# Fitting a minibinder to a Streptomyces NERD domain

How does a small protein hold a surface that mixes backbone hydrogen-bonding groups, greasy patches and charged side chains? Polar groups give up water when buried and need new partners, while nonpolar ones need a close fit. This site on a NERD domain-containing protein from Streptomyces poses both problems.

Target sequence: MPIGTTHLLVAELRGDLLVPWGPIQNGQAPEQAAQNVLLGTPSGVPVFRRVAVDWVQMRRRQIFTHVVATKPLTRADTAPLTYRDGRADLCVLPTARATLALPAPARARVRAGLKALADGEMAYLEAGIVSRTESTRPSG

Starting binder sequence: SEEIEITFTLAELEKEYDKEESKFYKEEELSPEEKEEELRELEEIARKLSKKLGSPVIHYQREMKLLDPDGREYTMEQEGDTFRFRLRPEEEEQ

Predicted starting complex, target first:
Amino acid sequence: MPIGTTHLLVAELRGDLLVPWGPIQNGQAPEQAAQNVLLGTPSGVPVFRRVAVDWVQMRRRQIFTHVVATKPLTRADTAPLTYRDGRADLCVLPTARATLALPAPARARVRAGLKALADGEMAYLEAGIVSRTESTRPSG
Amino acid sequence: SEEIEITFTLAELEKEYDKEESKFYKEEELSPEEKEEELRELEEIARKLSKKLGSPVIHYQREMKLLDPDGREYTMEQEGDTFRFRLRPEEEEQ
């Protein structure tokens, strides 16, 4: 049984919630990198698709945060998983409450990503504000 | 013509990400009424997901691109927890 459609898997560190994240190597697709954000399986966590990308630019830096959805996980699937920061604990929490409890940057990204996932779209954000969306449905 | 290299550890990148986010994403206190409305909207999104897909897990994948003053992008390589940004030598590709 997958963890319910009303739950997210998040991490808690020192009382603060965070979205598990990892870096991308040069040339690596976000979906490939996402398979290894959580540890504890030999094949990585199965990925469904990227649902959003958030972009901020300062002076000479551009930061891209790609939001990637996994395939549904069961409670048993989550049991061996750990996060790279061993001080953090993984938690399965109700989606709406977990999203609301995230810090503002993560809340904006997760809200947009979940909506895009539900709508069959890809969301493009600029500093947490959706600027456009794009259908992910292939023709034919 | 001389290659420029800037190196970050993963911990230093996390600090850079936090620094950038603090400039654009301000935490704000929501009134009880605002929290209730936000919760309601998020619950509707979750209901829509329950009808279409299973319960997704959301992960971030993050990258930083460094630019020089002319807009040229540094290349980035990772080795373990070390991230090296190198400015490519000028070259013309035809």

The 94-residue binder lays two helices against the target and pairs its second strand with a target strand. Each step makes one substitution in the parent, the best design so far. All structures and outcomes are computed, so experiments might tell a different story.

## A loop, the second helix and the strand

What does Y25F do in the loop after the binder's first helix?

Result: The predicted effect is neutral. Tyrosine hydrogen-bonds to target Asp54 and the Gly128 backbone. Phenylalanine loses both bonds but keeps the packing on target Pro105, Ala127 and Gly128 and adds Val56, so the hydroxyl seems dispensable.

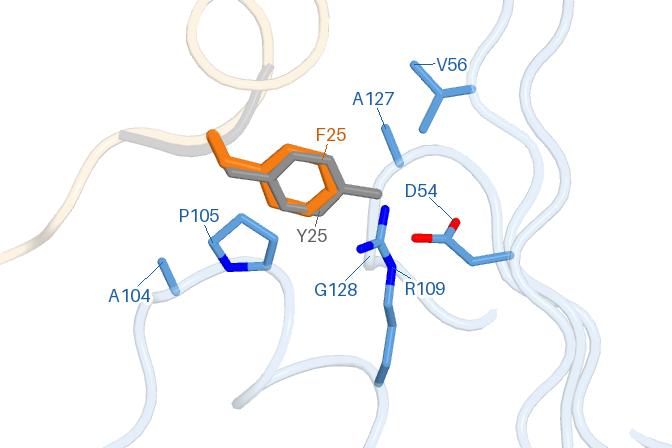
Y25F near target Asp54, Val56 and Pro105, with the old side chain gray, the new one orange and target residues blue. These views use one predicted model apiece and draw its polar contacts as dashes; the discussion ignores those that don't recur across predictions.

How does L49K fare in the second helix?

Result: It is a far poorer predicted binder. Leucine sits against target Leu114, Leu117 and Ala118, whereas lysine finds no lasting contact. This nonpolar patch probably cannot compensate for taking a charge out of water.

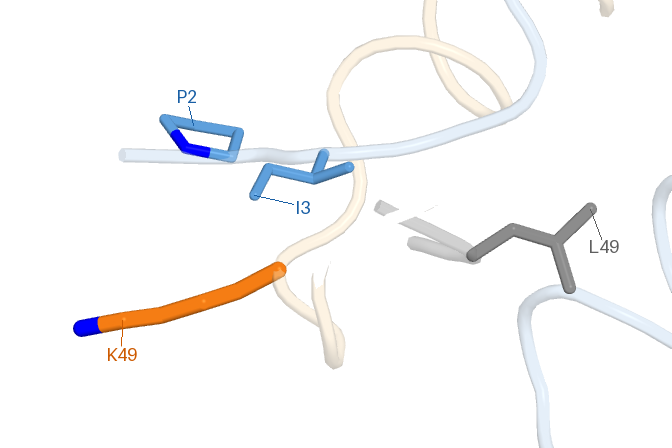
L49K with target Pro2 and Ile3, the old binder overlaid on the new pose.

What happens with Y25M, back in the loop?

Result: The prediction is level with the parent. Methionine also gives up the hydrogen bonds while covering target Pro105, Ala127 and Gly128. Nonpolar bulk appears sufficient, with or without a ring.

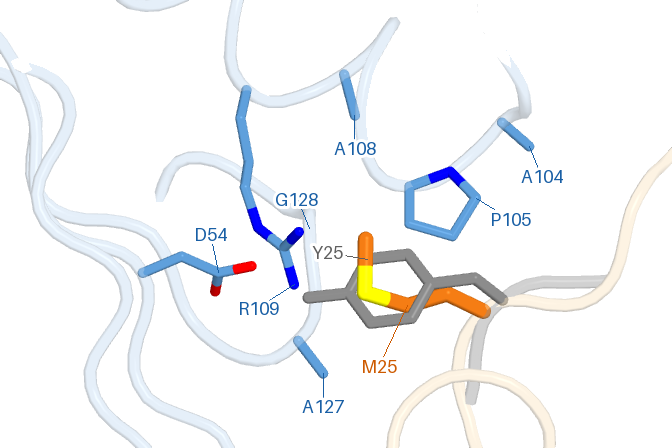
Y25M beside target Asp54, Pro105, Ala127 and Gly128.

What about R62Q, in the pairing strand?

Result: Predicted binding hardly moves. Glutamine keeps the backbone bonds to target Gly22 and Ile24 and the hydrogen bond to Thr65. It removes a positive charge near target Arg109 but loses packing on Trp21, changes that may cancel.

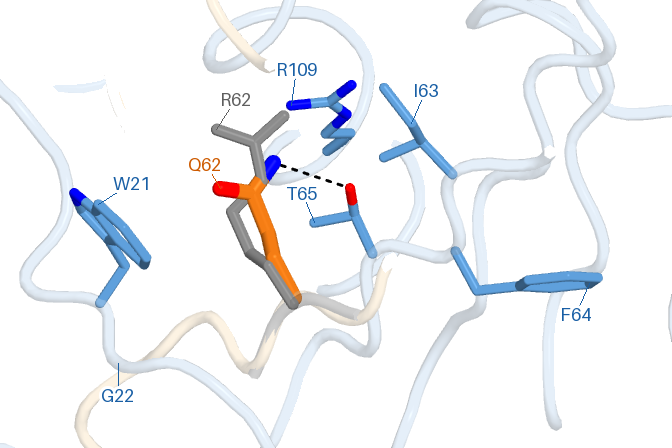
R62Q among target Trp21, Thr65 and Arg109.

Does charge reversal by E43R matter in the second helix?

Result: The predicted effect is negligible. Glutamate rests on target Ala96 and arginine only grazes it. Neither has a charged partner on the target, which may explain the indifference.

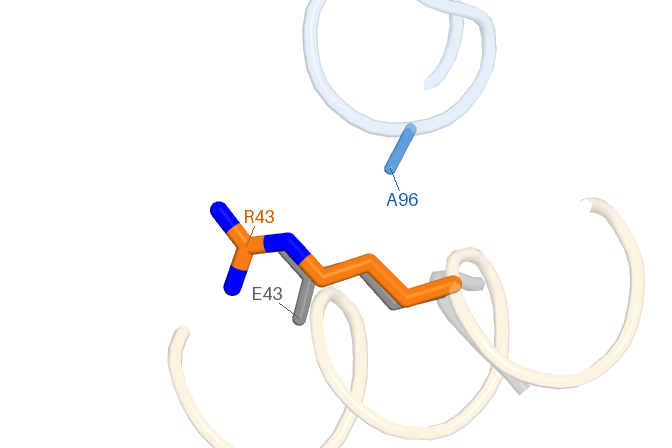
E43R next to target Ala96.

And K48F, further along that helix?

Result: The two designs tie in the prediction. Phenylalanine retains lysine's contact with target Ala118 but loses its salt bridge to Asp119, at no evident net cost. The parent is still the starting design.

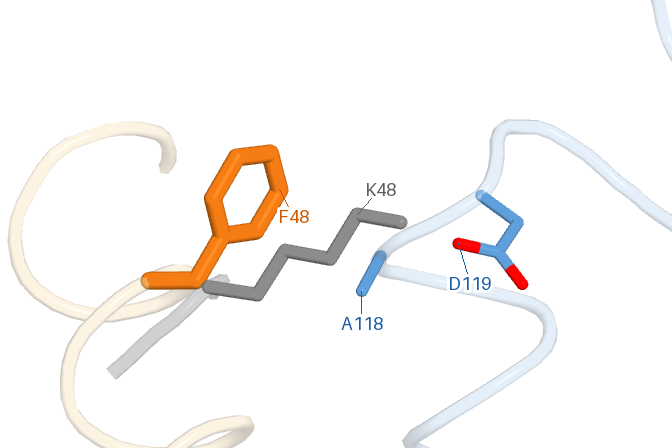
K48F beside target Ala118 and Asp119.

## Along the pairing strand

What does H59F change near the start of the strand?

Result: It comes out ahead in the prediction and becomes the parent. Histidine hydrogen-bonds to the target's Ala34 backbone and touches Val37, Leu38 and Val45. Phenylalanine instead packs against target Pro20, Ala34, Val37, Val68 and Thr70, preserving the backbone pairing with Val68. These largely hydrophobic surroundings plausibly prefer a nonpolar ring.

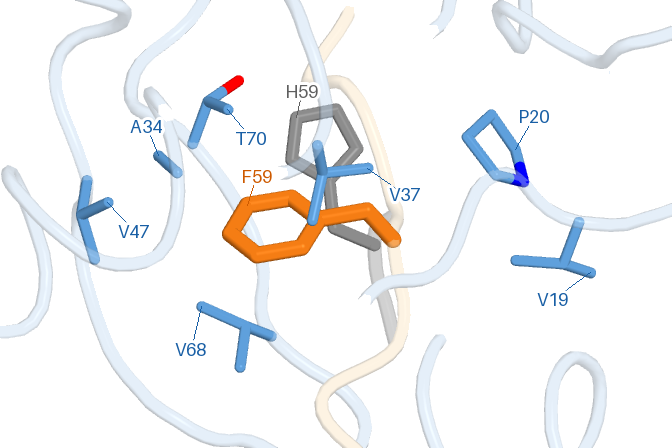
H59F among target Pro20, Ala34, Val37, Val68 and Thr70.

How does the same ring fare as E63F?

Result: The predicted effect is negative. Glutamate lies against target Ile24 and Phe64. Phenylalanine keeps the Ile24 contact and the backbone bond to Phe64, but no longer packs on Phe64, suggesting a poorer fit despite its greasiness.

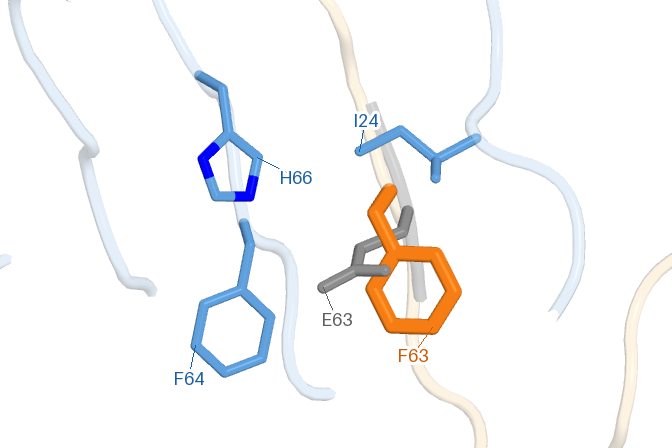
E63F near target Ile24, Phe64 and His66.

What follows from K65D, two residues on?

Result: This design scores below the parent in the prediction. The backbone bond to target Gln62 survives, but short aspartate loses lysine's packing on target Phe64. Aspartate also tends to suit strands poorly, which could contribute.

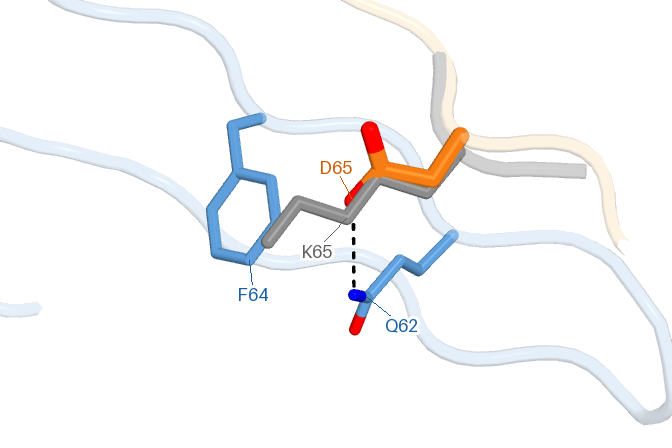
K65D beside target Gln62 and Phe64.

## The helices and a connecting loop

How does K48M compare in the second helix?

Result: It is a poorer predicted binder. Methionine keeps the contact with target Ala118 and loses the Asp119 salt bridge. Phenylalanine loses that bridge harmlessly on the earlier parent, so the contacts do not fully explain the decline.

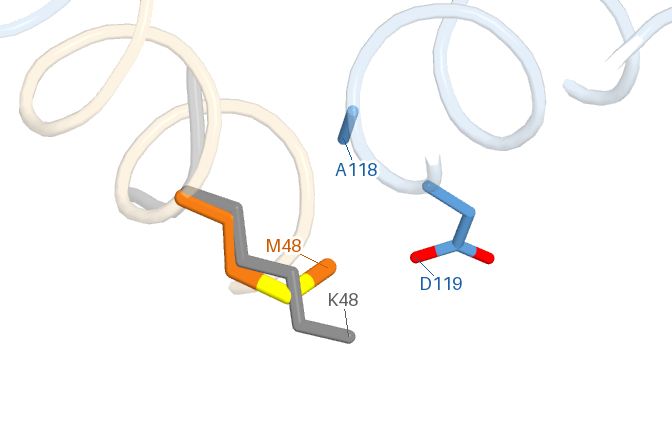
K48M beside target Ala118 and Asp119.

What does L10E do in the first helix?

Result: Predicted binding is about unchanged. Leucine's packing on target Pro23 gives way to a salt bridge with target Arg84, apparently an even trade.

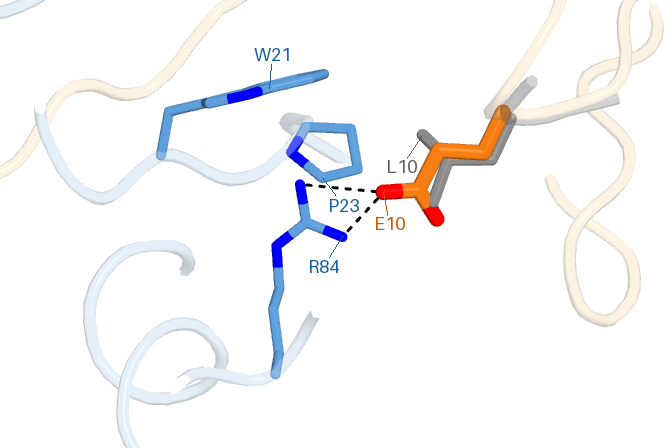
L10E near target Trp21, Pro23 and Arg84.

What about G54K, in the loop leading to the strand?

Result: It draws level in the prediction. Glycine just brushes target Thr6 and Pro72, while lysine packs on Pro72. Neighbouring binder Ser55 loses its backbone bond to target Leu73, perhaps offsetting the gain.

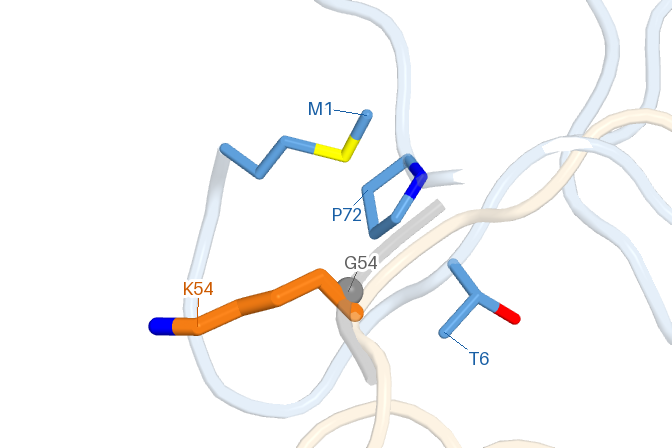
G54K near target Thr6 and Pro72.

## Side chains on the strand

How does R62V fare?

Result: It comes out behind in the prediction. Valine keeps the backbone pairing and the contact with target Trp21, but loses both packing and hydrogen bonding with Thr65. Glutamine retains these and is neutral on the earlier parent, which suggests that reaching Thr65 matters.

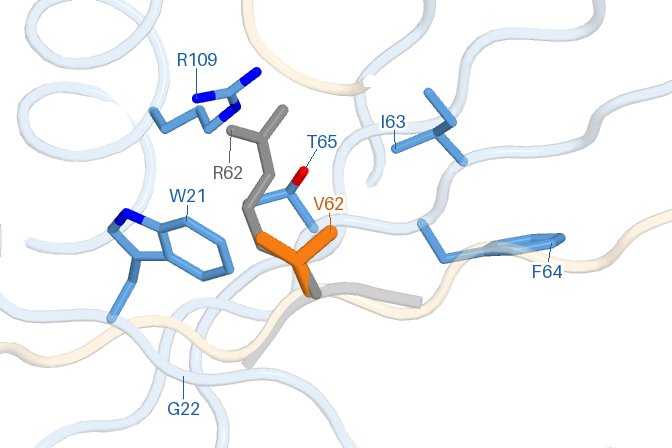
R62V among target Trp21, Thr65 and Arg109.

What does Q61L do next door?

Result: The predicted effect is positive, and this design becomes the parent. Glutamine touches target Ile24 and Ala33 and hydrogen-bonds to the Ala33 backbone. Leucine gives up that bond, keeps both contacts and adds target Pro30 and Val68, with the backbone pairing to His66 intact. Filling this nonpolar pocket seems worth more than the lost bond.

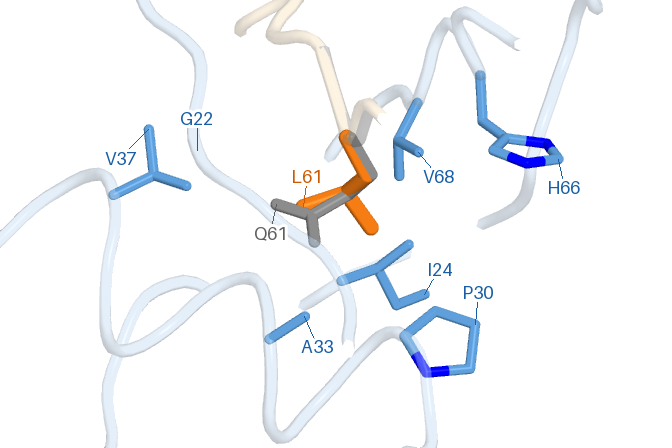
Q61L among target Ile24, Pro30, Ala33 and Val68.

What happens when E63K reverses a charge on the strand?

Result: The design scores below its parent in the prediction. Like phenylalanine here, lysine keeps the target Ile24 contact and the backbone pairing but loses glutamate's packing on target Phe64. That shared loss may underlie both outcomes, though so could removing the negative charge.

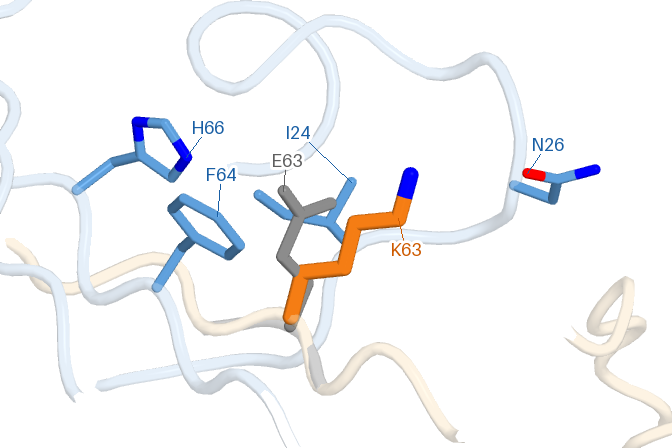
E63K near target Ile24, Phe64 and His66.

How does an aromatic side chain fare as K65Y?

Result: It falls far behind in the prediction. Tyrosine, like lysine, packs on target Phe64 and keeps the backbone bond to Gln62, so local contacts offer no explanation. The distant first helix changes its contacts, with binder Leu10 leaving target Pro23 and binder Glu14 losing its salt bridge to target Arg87, but the link is uncertain.

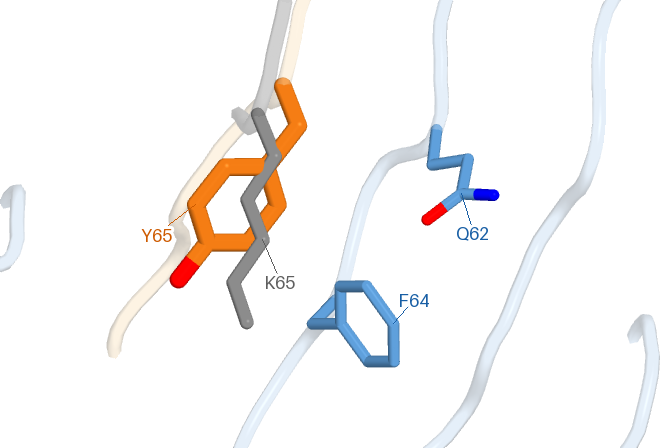
K65Y beside target Gln62 and Phe64.

## The first helix

What does A11D do?

Result: The predicted effect is neutral, so the parent stays. Alanine has no persistent target contact, and aspartate forms a salt bridge with target Arg87. Surface ion pairs compete with water, which may be why this one adds little.

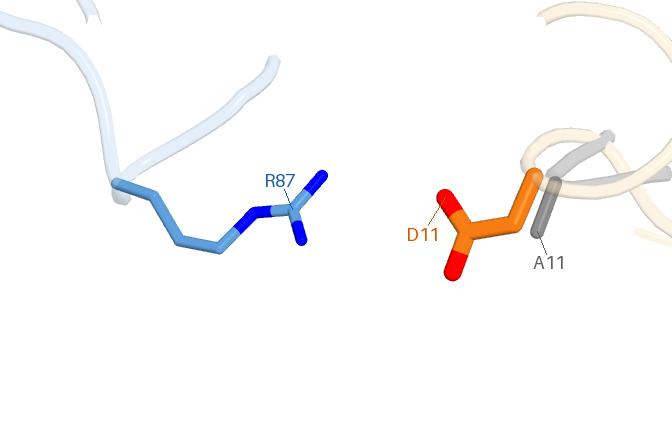
A11D next to target Arg87.

## What the target wants

The best design carries H59F and Q61L. It is a far better predicted binder than the start, and its interface is modelled with confidence.

Final binder sequence: SEEIEITFTLAELEKEYDKEESKFYKEEELSPEEKEEELRELEEIARKLSKKLGSPVIFYLREMKLLDPDGREYTMEQEGDTFRFRLRPEEEEQ

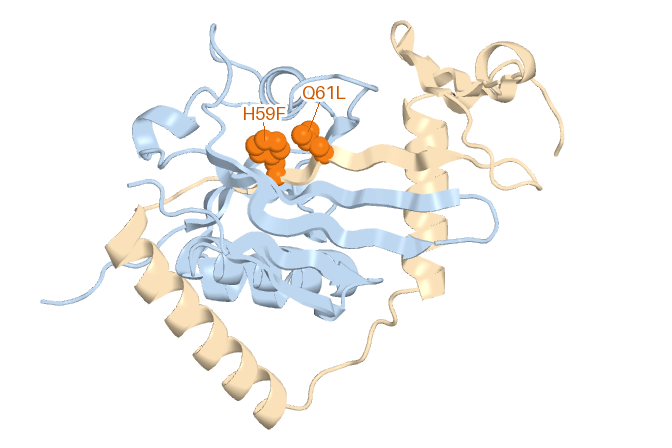
The final complex, with the target pale blue, the binder pale orange and the substituted Phe59 and Leu61 side chains as orange spheres.

The predictions favor a binder strand that pairs with the target's backbone and presents nonpolar side chains at positions 59 and 61: phenylalanine toward target Pro20, Val37 and Val68, and leucine toward Ile24, Pro30 and Ala33. Binder Tyr60 makes broad contact between them, though it is never varied. Position 62 appears to need a polar side chain that reaches target Thr65. Binder Glu63 and Lys65, both against target Phe64, are preferred over the aromatic and oppositely charged replacements tried.

On the second helix, the predictions favor leucine at 49 against target Leu114 and Leu117, and lysine at 48 remains the safer choice. Binder position 25 accepts several bulky, largely nonpolar side chains, while 10, 11, 43 and 54 tolerate the charges tried without predicted gain. The things to avoid are a charge on the hydrophobic helix patch, a short nonpolar residue at 62, and the assumption that another salt bridge or ring will improve predicted binding wherever it lands.